Engineer: We start with a nanobody against a bacterial PIN domain-containing protein.

Target: MKLLLDTHILIWLIAGSEKLNKTARYAIEDENNSLYFSIASLWEITIKISLGKLELGMSLEQIMTNFILPSGLRILPIHISHLSVLEDLPFHHRDPFDRMLVSQAISESLTLISEDEVFGEYAVKTLW

Starting nanobody: QVQLQESGGGLVQPGGSLRLSCAASGFRFFVVGMSWVRQAPGEGREWVSGIDSQGIITDYADSVKGRFTIARDNVKNTLYLLMDSLKSDDTAVYYCAKGEGAQPSRDLEGLTSWGQGTQVTVSS

In silico complex, binder last:
């Protein structure tokens, strides 16, 4: 499968959190699955850190060097094709980061890993 | 297919040191906690040490605390056990074991995959 992590899943992996359920953990652990996260998630994380609302104990550079690069997670940049999907996306969410993730998952045919049931309102495959 | 391969065991005198390594493949190593478990001849398995998925949280059995150090390298997909001040009681086969969750667990039933083990013998 081609899997797109939502921002909370990415945070939980970085932090080594037990909040990740068994279904998601086994899917991420399986090397046969391709793992992606959006640059939008990294942007959201950076905003939360700058506001003091998230503390990971690592700088962004340390996250990239010590976690992202060795993990084999693939960074999904934002392309115009993703924005075309976003332009017509229904407003089940108000959060611009979540809307970008859905748009990218639809455009790239990715399965979205998220505990958020609202993602089920879109034409996107989800896993939790 | 999950594969765990231990190395670095051997014969050592009391008070000596050894460094065990465990090479992991067939799964994304950074997702799960890892443990060392040992089995002395004729005895059951004893949990020795565990480490969380990111190498931040470590835990040790009382029998080895202060003498053993667990570490991991998520770039090389390798688990380590540095054993100092070895005693005859430390003689055992040492196994590398993969957990289910991100945190270390003393529960042997929660260890989903095991290596073949490496022999450590502490003898005068």
């Amino acid at each position: 499968m081609k899997l797109l992590l939502d921002t909370h899943i990415l945070i939980w992996l970085i932090a080594g959190s037990e909040k990740l359920n068994k279904t998601a953990r086994y899917a991420i652990e399986d090397e046969n699955n391709s793992l992606y996260f959006s640059i939008a998630s990294l942007w959201e994380i950076t905003i939360k850190i700058s506001l003091g609302k998230l503390e990971l104990g690592m700088s962004l550079e340390q996250i990239m060097t010590n976690f992202i690069l060795p993990s084999g997670l693939r960074i999904l940049p934002i392309h115009i094709s993703h924005l075309s999907v976003l332009e017509d996306l229904p407003f089940h969410h108000r959060d611009p980061f979540d809307r970008m993730l859905v748009s990218q998952a639809i455009s790239e045919s990715l399965t979205l890993i998220s505990e958020d049931e609202v993602f089920g309102e879109y034409a996107v495959k989800t896993l939790w | 297919q999950v594969q765990l391969q231990e190395s670095g065991g051997g014969l050592v005198q009391p008070g000596g040191s050894l460094r065990l390594s465990c090479a992991a493949s067939g799964f994304r190593f950074f997702v799960v906690g890892m443990s060392w478990v040992r089995q002395a001849p004729g005895e059951g398995r004893e949990w020795v040490s565990g480490i969380d998925s990111q190498g931040i949280i470590t835990d040790y059995a009382d029998s080895v605390k202060g003498r053993f150090t667990i570490a991991r390298d998520n770039v090389k997909n390798t688990l380590y056990l540095l054993m100092d001040s070895l005693k005859s009681d430390d003689t055992a086969v040492y196994y590398c074991a993969k957990g289910e969750g991100a945190q270390p667990s003393r529960d042997l039933e929660g260890l989903t995959s095991w290596g073949q083990g490496t022999q450590v013998t502490v003898s005068s």

How does it sit?

Analyst: All structures and outcomes here are computed predictions, untested by experiment. Numbering is sequential along each chain, without an antibody scheme.

In CDR1, Arg28 hydrogen-bonds to the backbone of target Ile28, Asp30 and Asn33, and its main chain pairs with that of target Glu29. Binder Phe27 and Val31 also lie against this glutamate, which forms a salt bridge with Lys98 of CDR3. Binder Phe30, Gln54 and framework Val75 cover the target's Phe67, Pro70 and Ser71 patch. CDR3 adds hydrogen bonds to target Gly16, Glu18, Arg25 and Tyr26. Each candidate is compared with the parent, the best design so far.

Engineer: What happens with G26N, R28M and S53N?

Analyst: Predicted affinity falls sharply. No reliable pose emerges. Methionine cannot donate the side-chain hydrogen bonds of binder Arg28, a plausible cause, though the three swaps are not separated.

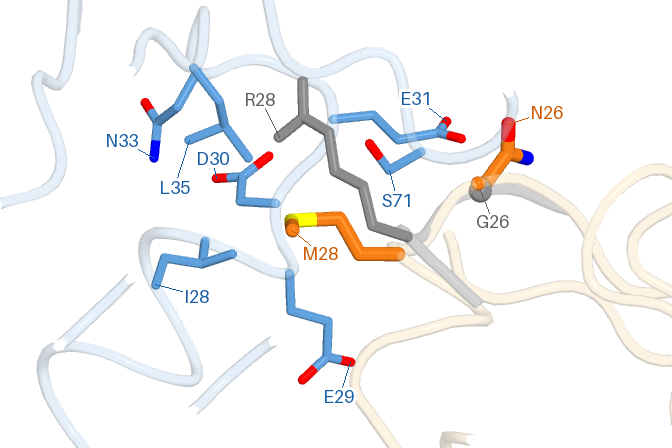
R28M and G26N overlaid on the parent's pose near target Ile28 to Glu31, with old side chains gray, new ones orange and target residues blue. Here and below, any dashes link polar atoms that lie close in one sampled model; the text goes by what most predictions agree on, which may be fewer bonds.

Engineer: And Q54F, in CDR2?

Analyst: It ranks far lower. Phenylalanine rests against target Leu13, Ile14 and Phe67, but gives up glutamine's hydrogen bond to the Leu13 backbone. Binder Phe27 also leaves target Glu29, so the bulky ring may shift the fit.

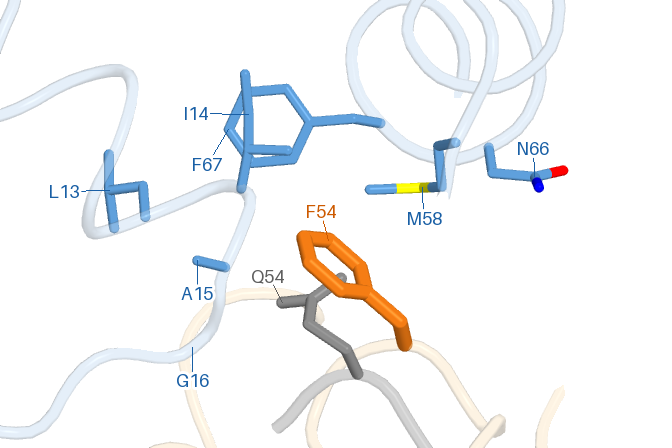
Q54F beside target Leu13, Ile14 and Phe67.

Engineer: What about Q54T with G101S?

Analyst: Predicted affinity rises, and this becomes the parent. Threonine only grazes target Ile14 to Gly16, while serine, like glycine, skims target Glu18 and Arg25. The backbone of binder Val31 gains a hydrogen bond to target Arg25, and that of binder Ala102 loses one to target Glu18. Neither swap can take sole credit, but the glutamine's hydrogen bond looks dispensable.

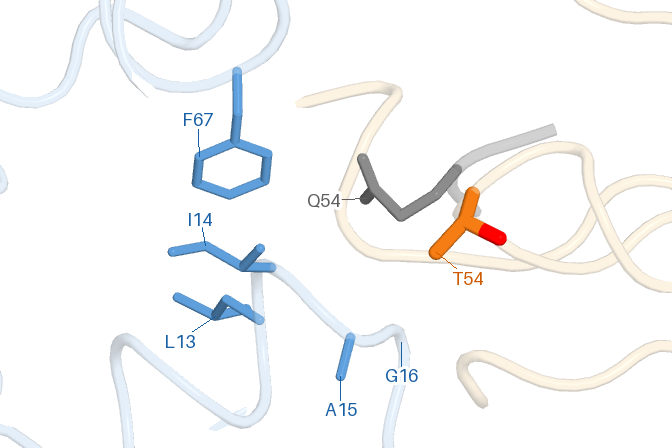
Q54T near target Leu13 to Gly16 and Phe67.

Engineer: How do F27R and R28K fare?

Analyst: They are strongly disfavored by the calculation. The candidate has no dependable pose. It removes a ring from beside target Glu29, and replaces arginine's broad, hydrogen-bonding guanidinium with a single amine. Either could be responsible.

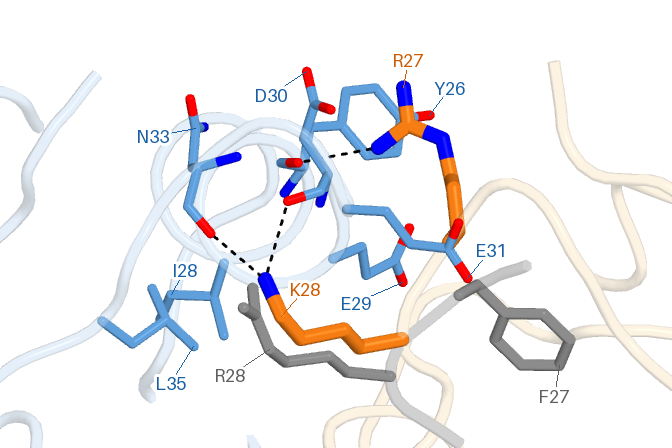
F27R and R28K near target Ile28 to Glu31.

Engineer: And K98H with E100Y, in CDR3?

Analyst: The pair is predicted to be very damaging. Tyrosine keeps a hydrogen bond to target Tyr26 and leans on it and target Lys22. Histidine, shorter and mostly neutral, loses the salt bridge to target Glu29, and binder Val31 loses contact there too. Those losses may outweigh the new packing.

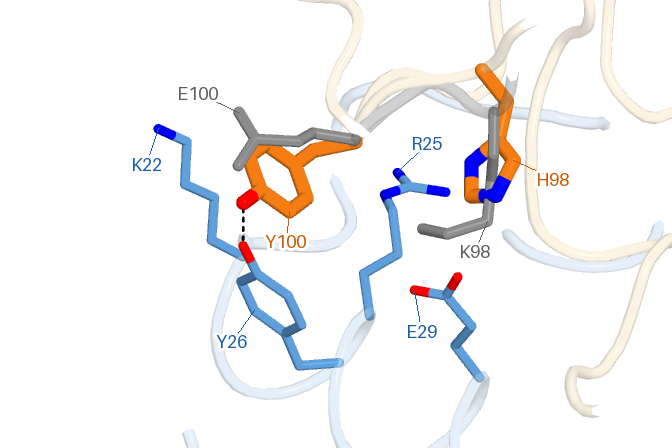
K98H and E100Y with target Lys22, Arg25, Tyr26 and Glu29.

Engineer: What does A102M do?

Analyst: It is superior by the score and is carried forward. Alanine meets only target Gly16, whereas methionine also reaches Leu13, Ser17 and Leu20. Its flexible, nonpolar chain probably fills space beside the leucines. The gain comes despite binder Val31 losing its hydrogen bond and binder Lys98 sitting near the like-charged target Arg25.

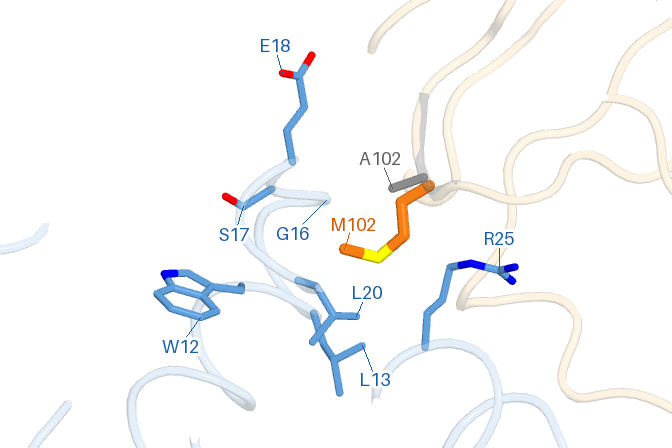
A102M among target Leu13, Gly16, Ser17 and Leu20.

Engineer: What about V32A with M102Q?

Analyst: That candidate ranks lower. Alanine loses valine's contact with target Glu29. Glutamine hydrogen-bonds to the backbone of target Trp12 and Ser17 but abandons both leucines. Polar bonds may be a poor trade for that packing, although V32A could also explain the drop.

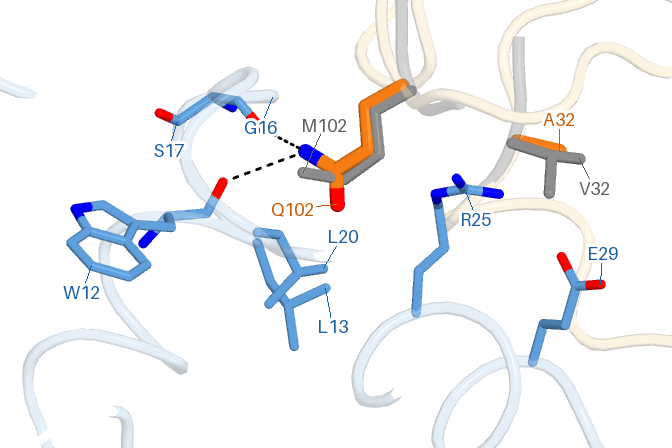
M102Q and V32A with target Trp12, Leu13, Ser17, Leu20 and Glu29.

Engineer: And V32A with R28K?

Analyst: Predicted affinity falls steeply. Lysine keeps the hydrogen bonds to the target backbone but loses target Glu31. Alanine again misses target Glu29, and binder Val31 parts from target Arg25 and Ile28. Together the swaps seem to loosen CDR1 even with those bonds intact.

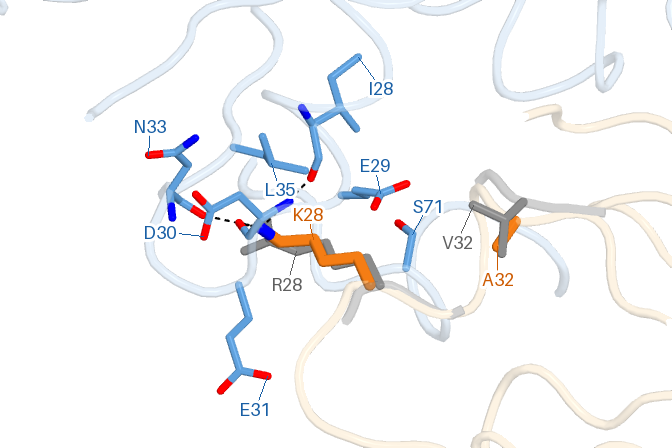
R28K and V32A around target Ile28 to Glu31 and Asn33.

Engineer: How about V31L, S101E and M102L?

Analyst: They are far inferior by the score. With no trustworthy pose, contacts cannot explain why. Leucine might crowd binder position 31 or fit poorly at 102, and the new glutamate might repel target Glu18.

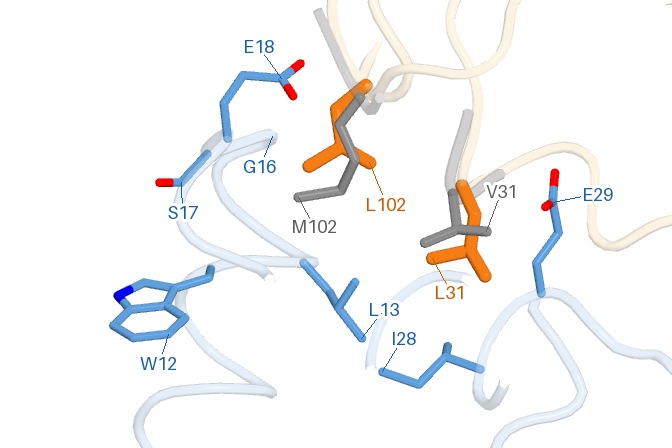
M102L and V31L near target Leu13, Gly16, Ile28 and Glu29.

Engineer: What does S101Y do alone?

Analyst: Predicted affinity falls. Serine only brushes target Arg25, while tyrosine settles against target Glu18 and Lys22. Binder Met102 loses target Ser17, however, so the added contacts may come at a cost to the loop's fit.

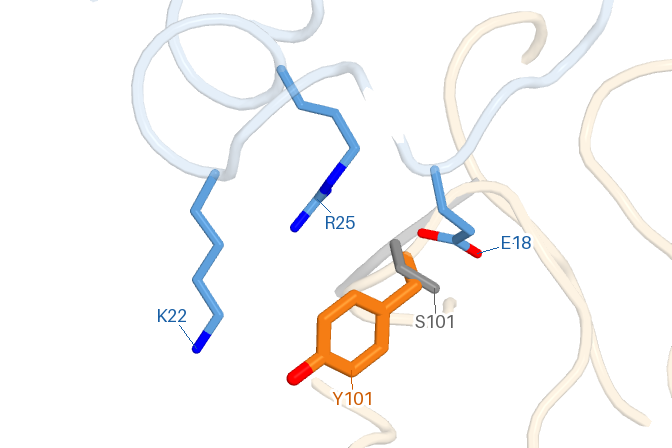
S101Y beside target Glu18, Lys22 and Arg25.

Engineer: And G26R, S53T and G110E?

Analyst: The combination is predicted to be advantageous and becomes the parent. As before, binder position 26 grazes target Glu31, position 53 grazes target Gly16, and position 110 makes no lasting contact. Binder Lys98 regains packing against target Glu29, and target Arg25 now meets binder Met102 instead of Val31. The benefit may be indirect, and no single swap accounts for it.

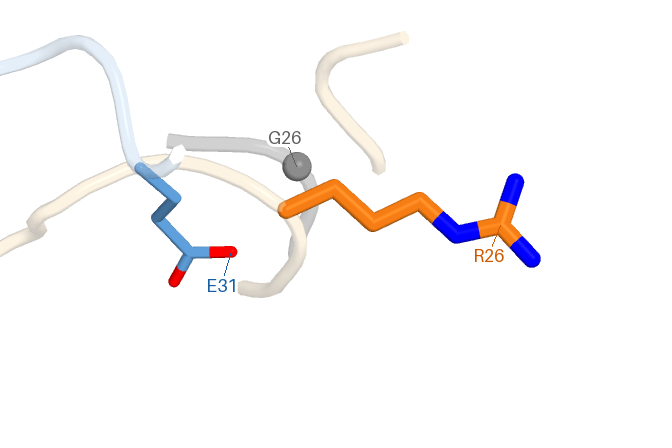
G26R beside target Glu31.

Engineer: What happens with M102F?

Analyst: It ranks much lower. The ring keeps methionine's other partners but loses target Leu13. Binder Val31 also leaves target Ile28, and binder Gln103 loses its hydrogen bond to target Gly16. A rigid ring probably cannot follow the surface as methionine does.

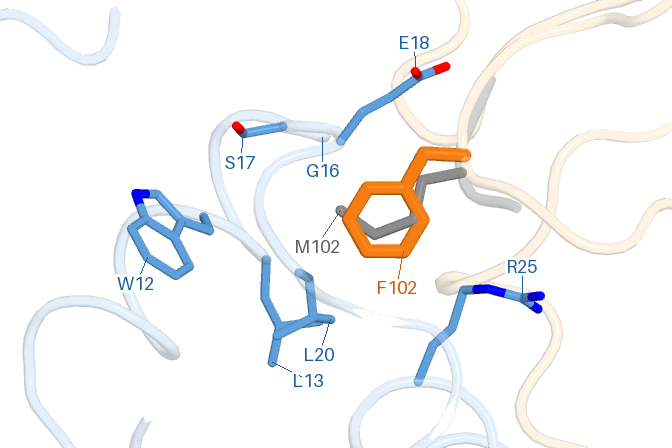
M102F among target Leu13, Gly16, Leu20 and Arg25.

Engineer: And F30Q, in CDR1?

Analyst: The calculation disfavors it. Glutamine retains target Phe67 and Ser71 but trades Leu13 for Pro70. Nearby contacts shift, with binder Phe27 leaving target Glu29 and binder Val75 leaving target Pro70. This largely nonpolar patch appears to suit a ring better than an amide.

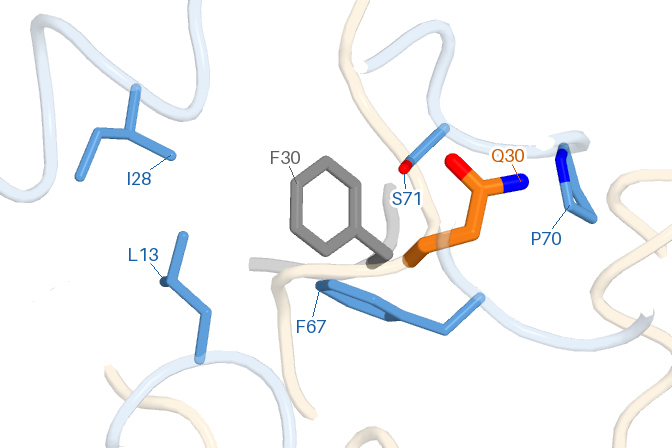
F30Q against target Leu13, Phe67, Pro70 and Ser71.

Engineer: How do V32F, E100D and S101P fare?

Analyst: They are predicted to be severely damaging. The pose is too uncertain to assign a cause. Phenylalanine adds bulk near target Glu29, aspartate shortens the reach toward target Tyr26, and proline restricts the CDR3 backbone.

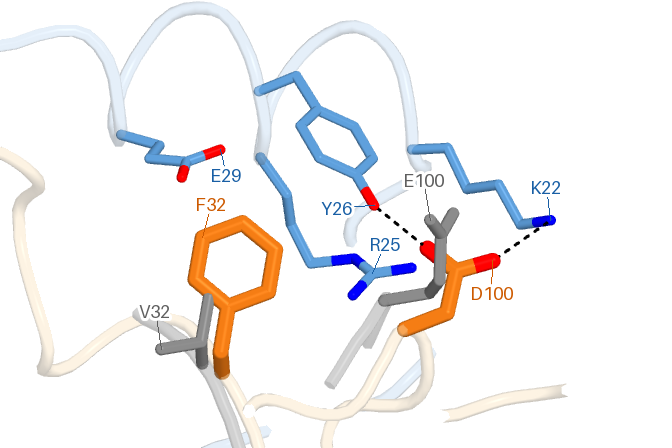
E100D and V32F near target Arg25, Tyr26 and Glu29.

Engineer: What about S101Y on the current parent?

Analyst: It again ranks lower. Tyrosine exchanges serine's light touch on target Arg25 for packing against target Lys22. Binder Met102 keeps target Ser17 this time, so that loss cannot explain both results. The contacts offer no clear reason.

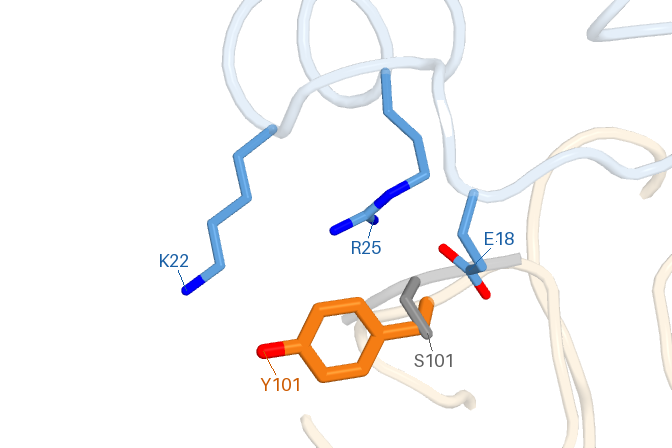
S101Y with target Glu18, Lys22 and Arg25.

Engineer: And T54S, K98E and S101R?

Analyst: Predicted affinity falls a long way. Serine loses threonine's faint contacts, and arginine gains a salt bridge to target Glu18. At binder position 98, the salt bridge to target Glu29 becomes a close pair of negative charges. That reversal is the likeliest cause, though it is not isolated.

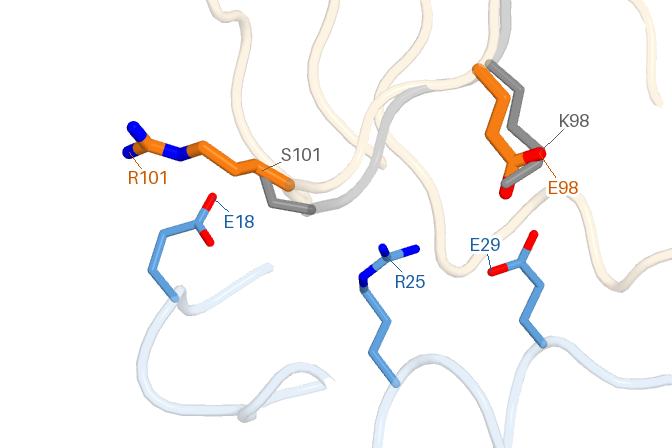
K98E and S101R with target Glu18, Arg25 and Glu29.

Engineer: What do F27L and V32L do?

Analyst: This candidate is much inferior by the score. Both leucines still lie against target Glu29, while target Arg25 passes from binder Met102 to Val31. Such modest changes hardly explain the drop, though exact side-chain shape may matter here.

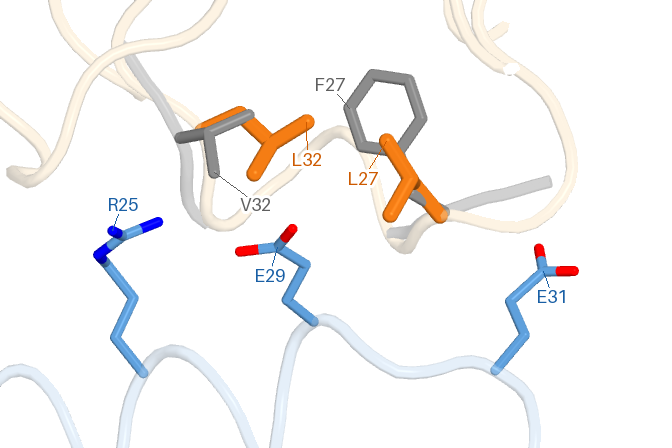
F27L and V32L around target Arg25, Glu29 and Glu31.

Engineer: And F27Y, V32Q and Q103L?

Analyst: The calculation heavily disfavors them. Tyrosine and glutamine keep contact with target Glu29, and the glutamine adds a hydrogen bond to it. Leucine stays against target Glu18 but cannot make binder Gln103's hydrogen bond to target Gly16. That loss, or the cost of burying new polar groups, may be responsible.

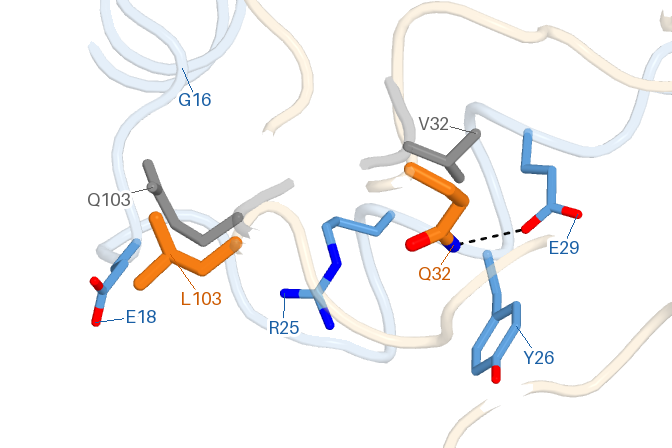
V32Q and Q103L with target Gly16, Glu18 and Glu29.

Engineer: Which design is best overall?

Analyst: The one carrying G26R, S53T, Q54T, G101S, A102M and G110E. It ranks far higher than the start, and its interface is predicted with confidence.

Final nanobody: QVQLQESGGGLVQPGGSLRLSCAASRFRFFVVGMSWVRQAPGEGREWVSGIDTTGIITDYADSVKGRFTIARDNVKNTLYLLMDSLKSDDTAVYYCAKGESMQPSRDLEELTSWGQGTQVTVSS

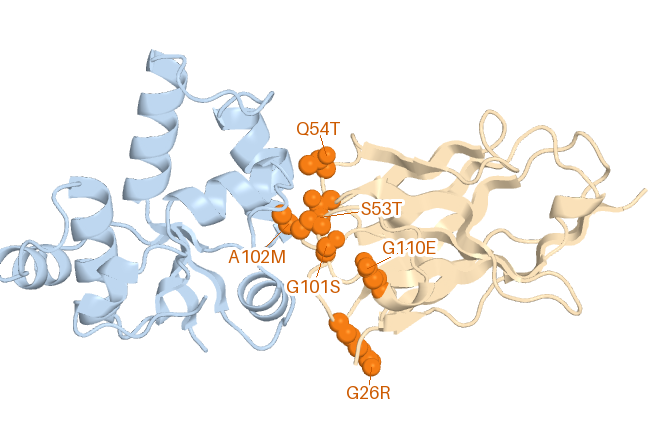
The whole final complex, with the target pale blue, the binder pale orange and side chains that differ from the start as orange spheres.

Engineer: What does this target want from a binder?

Analyst: The predictions favor surrounding target Glu29 with binder Phe27, Val31 and Val32, plus Lys98 for the salt bridge and Arg28 to hold the adjoining target backbone. They favor an aromatic ring at binder position 30 against target Leu13 and Phe67. At binder position 102 they favor flexible, nonpolar methionine against target Leu13 and Leu20, the only gain traced to a single swap. Polar binder Glu100 and Gln103 supply hydrogen bonds to target Tyr26 and Gly16.

Single swaps argue against phenylalanine at binder positions 54 and 102, tyrosine at 101 and glutamine at 30. Combined swaps suggest, less directly, leaving Arg28, Lys98 and the nonpolar CDR1 residues alone, since even conservative replacements appear in much poorer candidates. Extra contacts elsewhere do not rescue predicted affinity when that core is altered.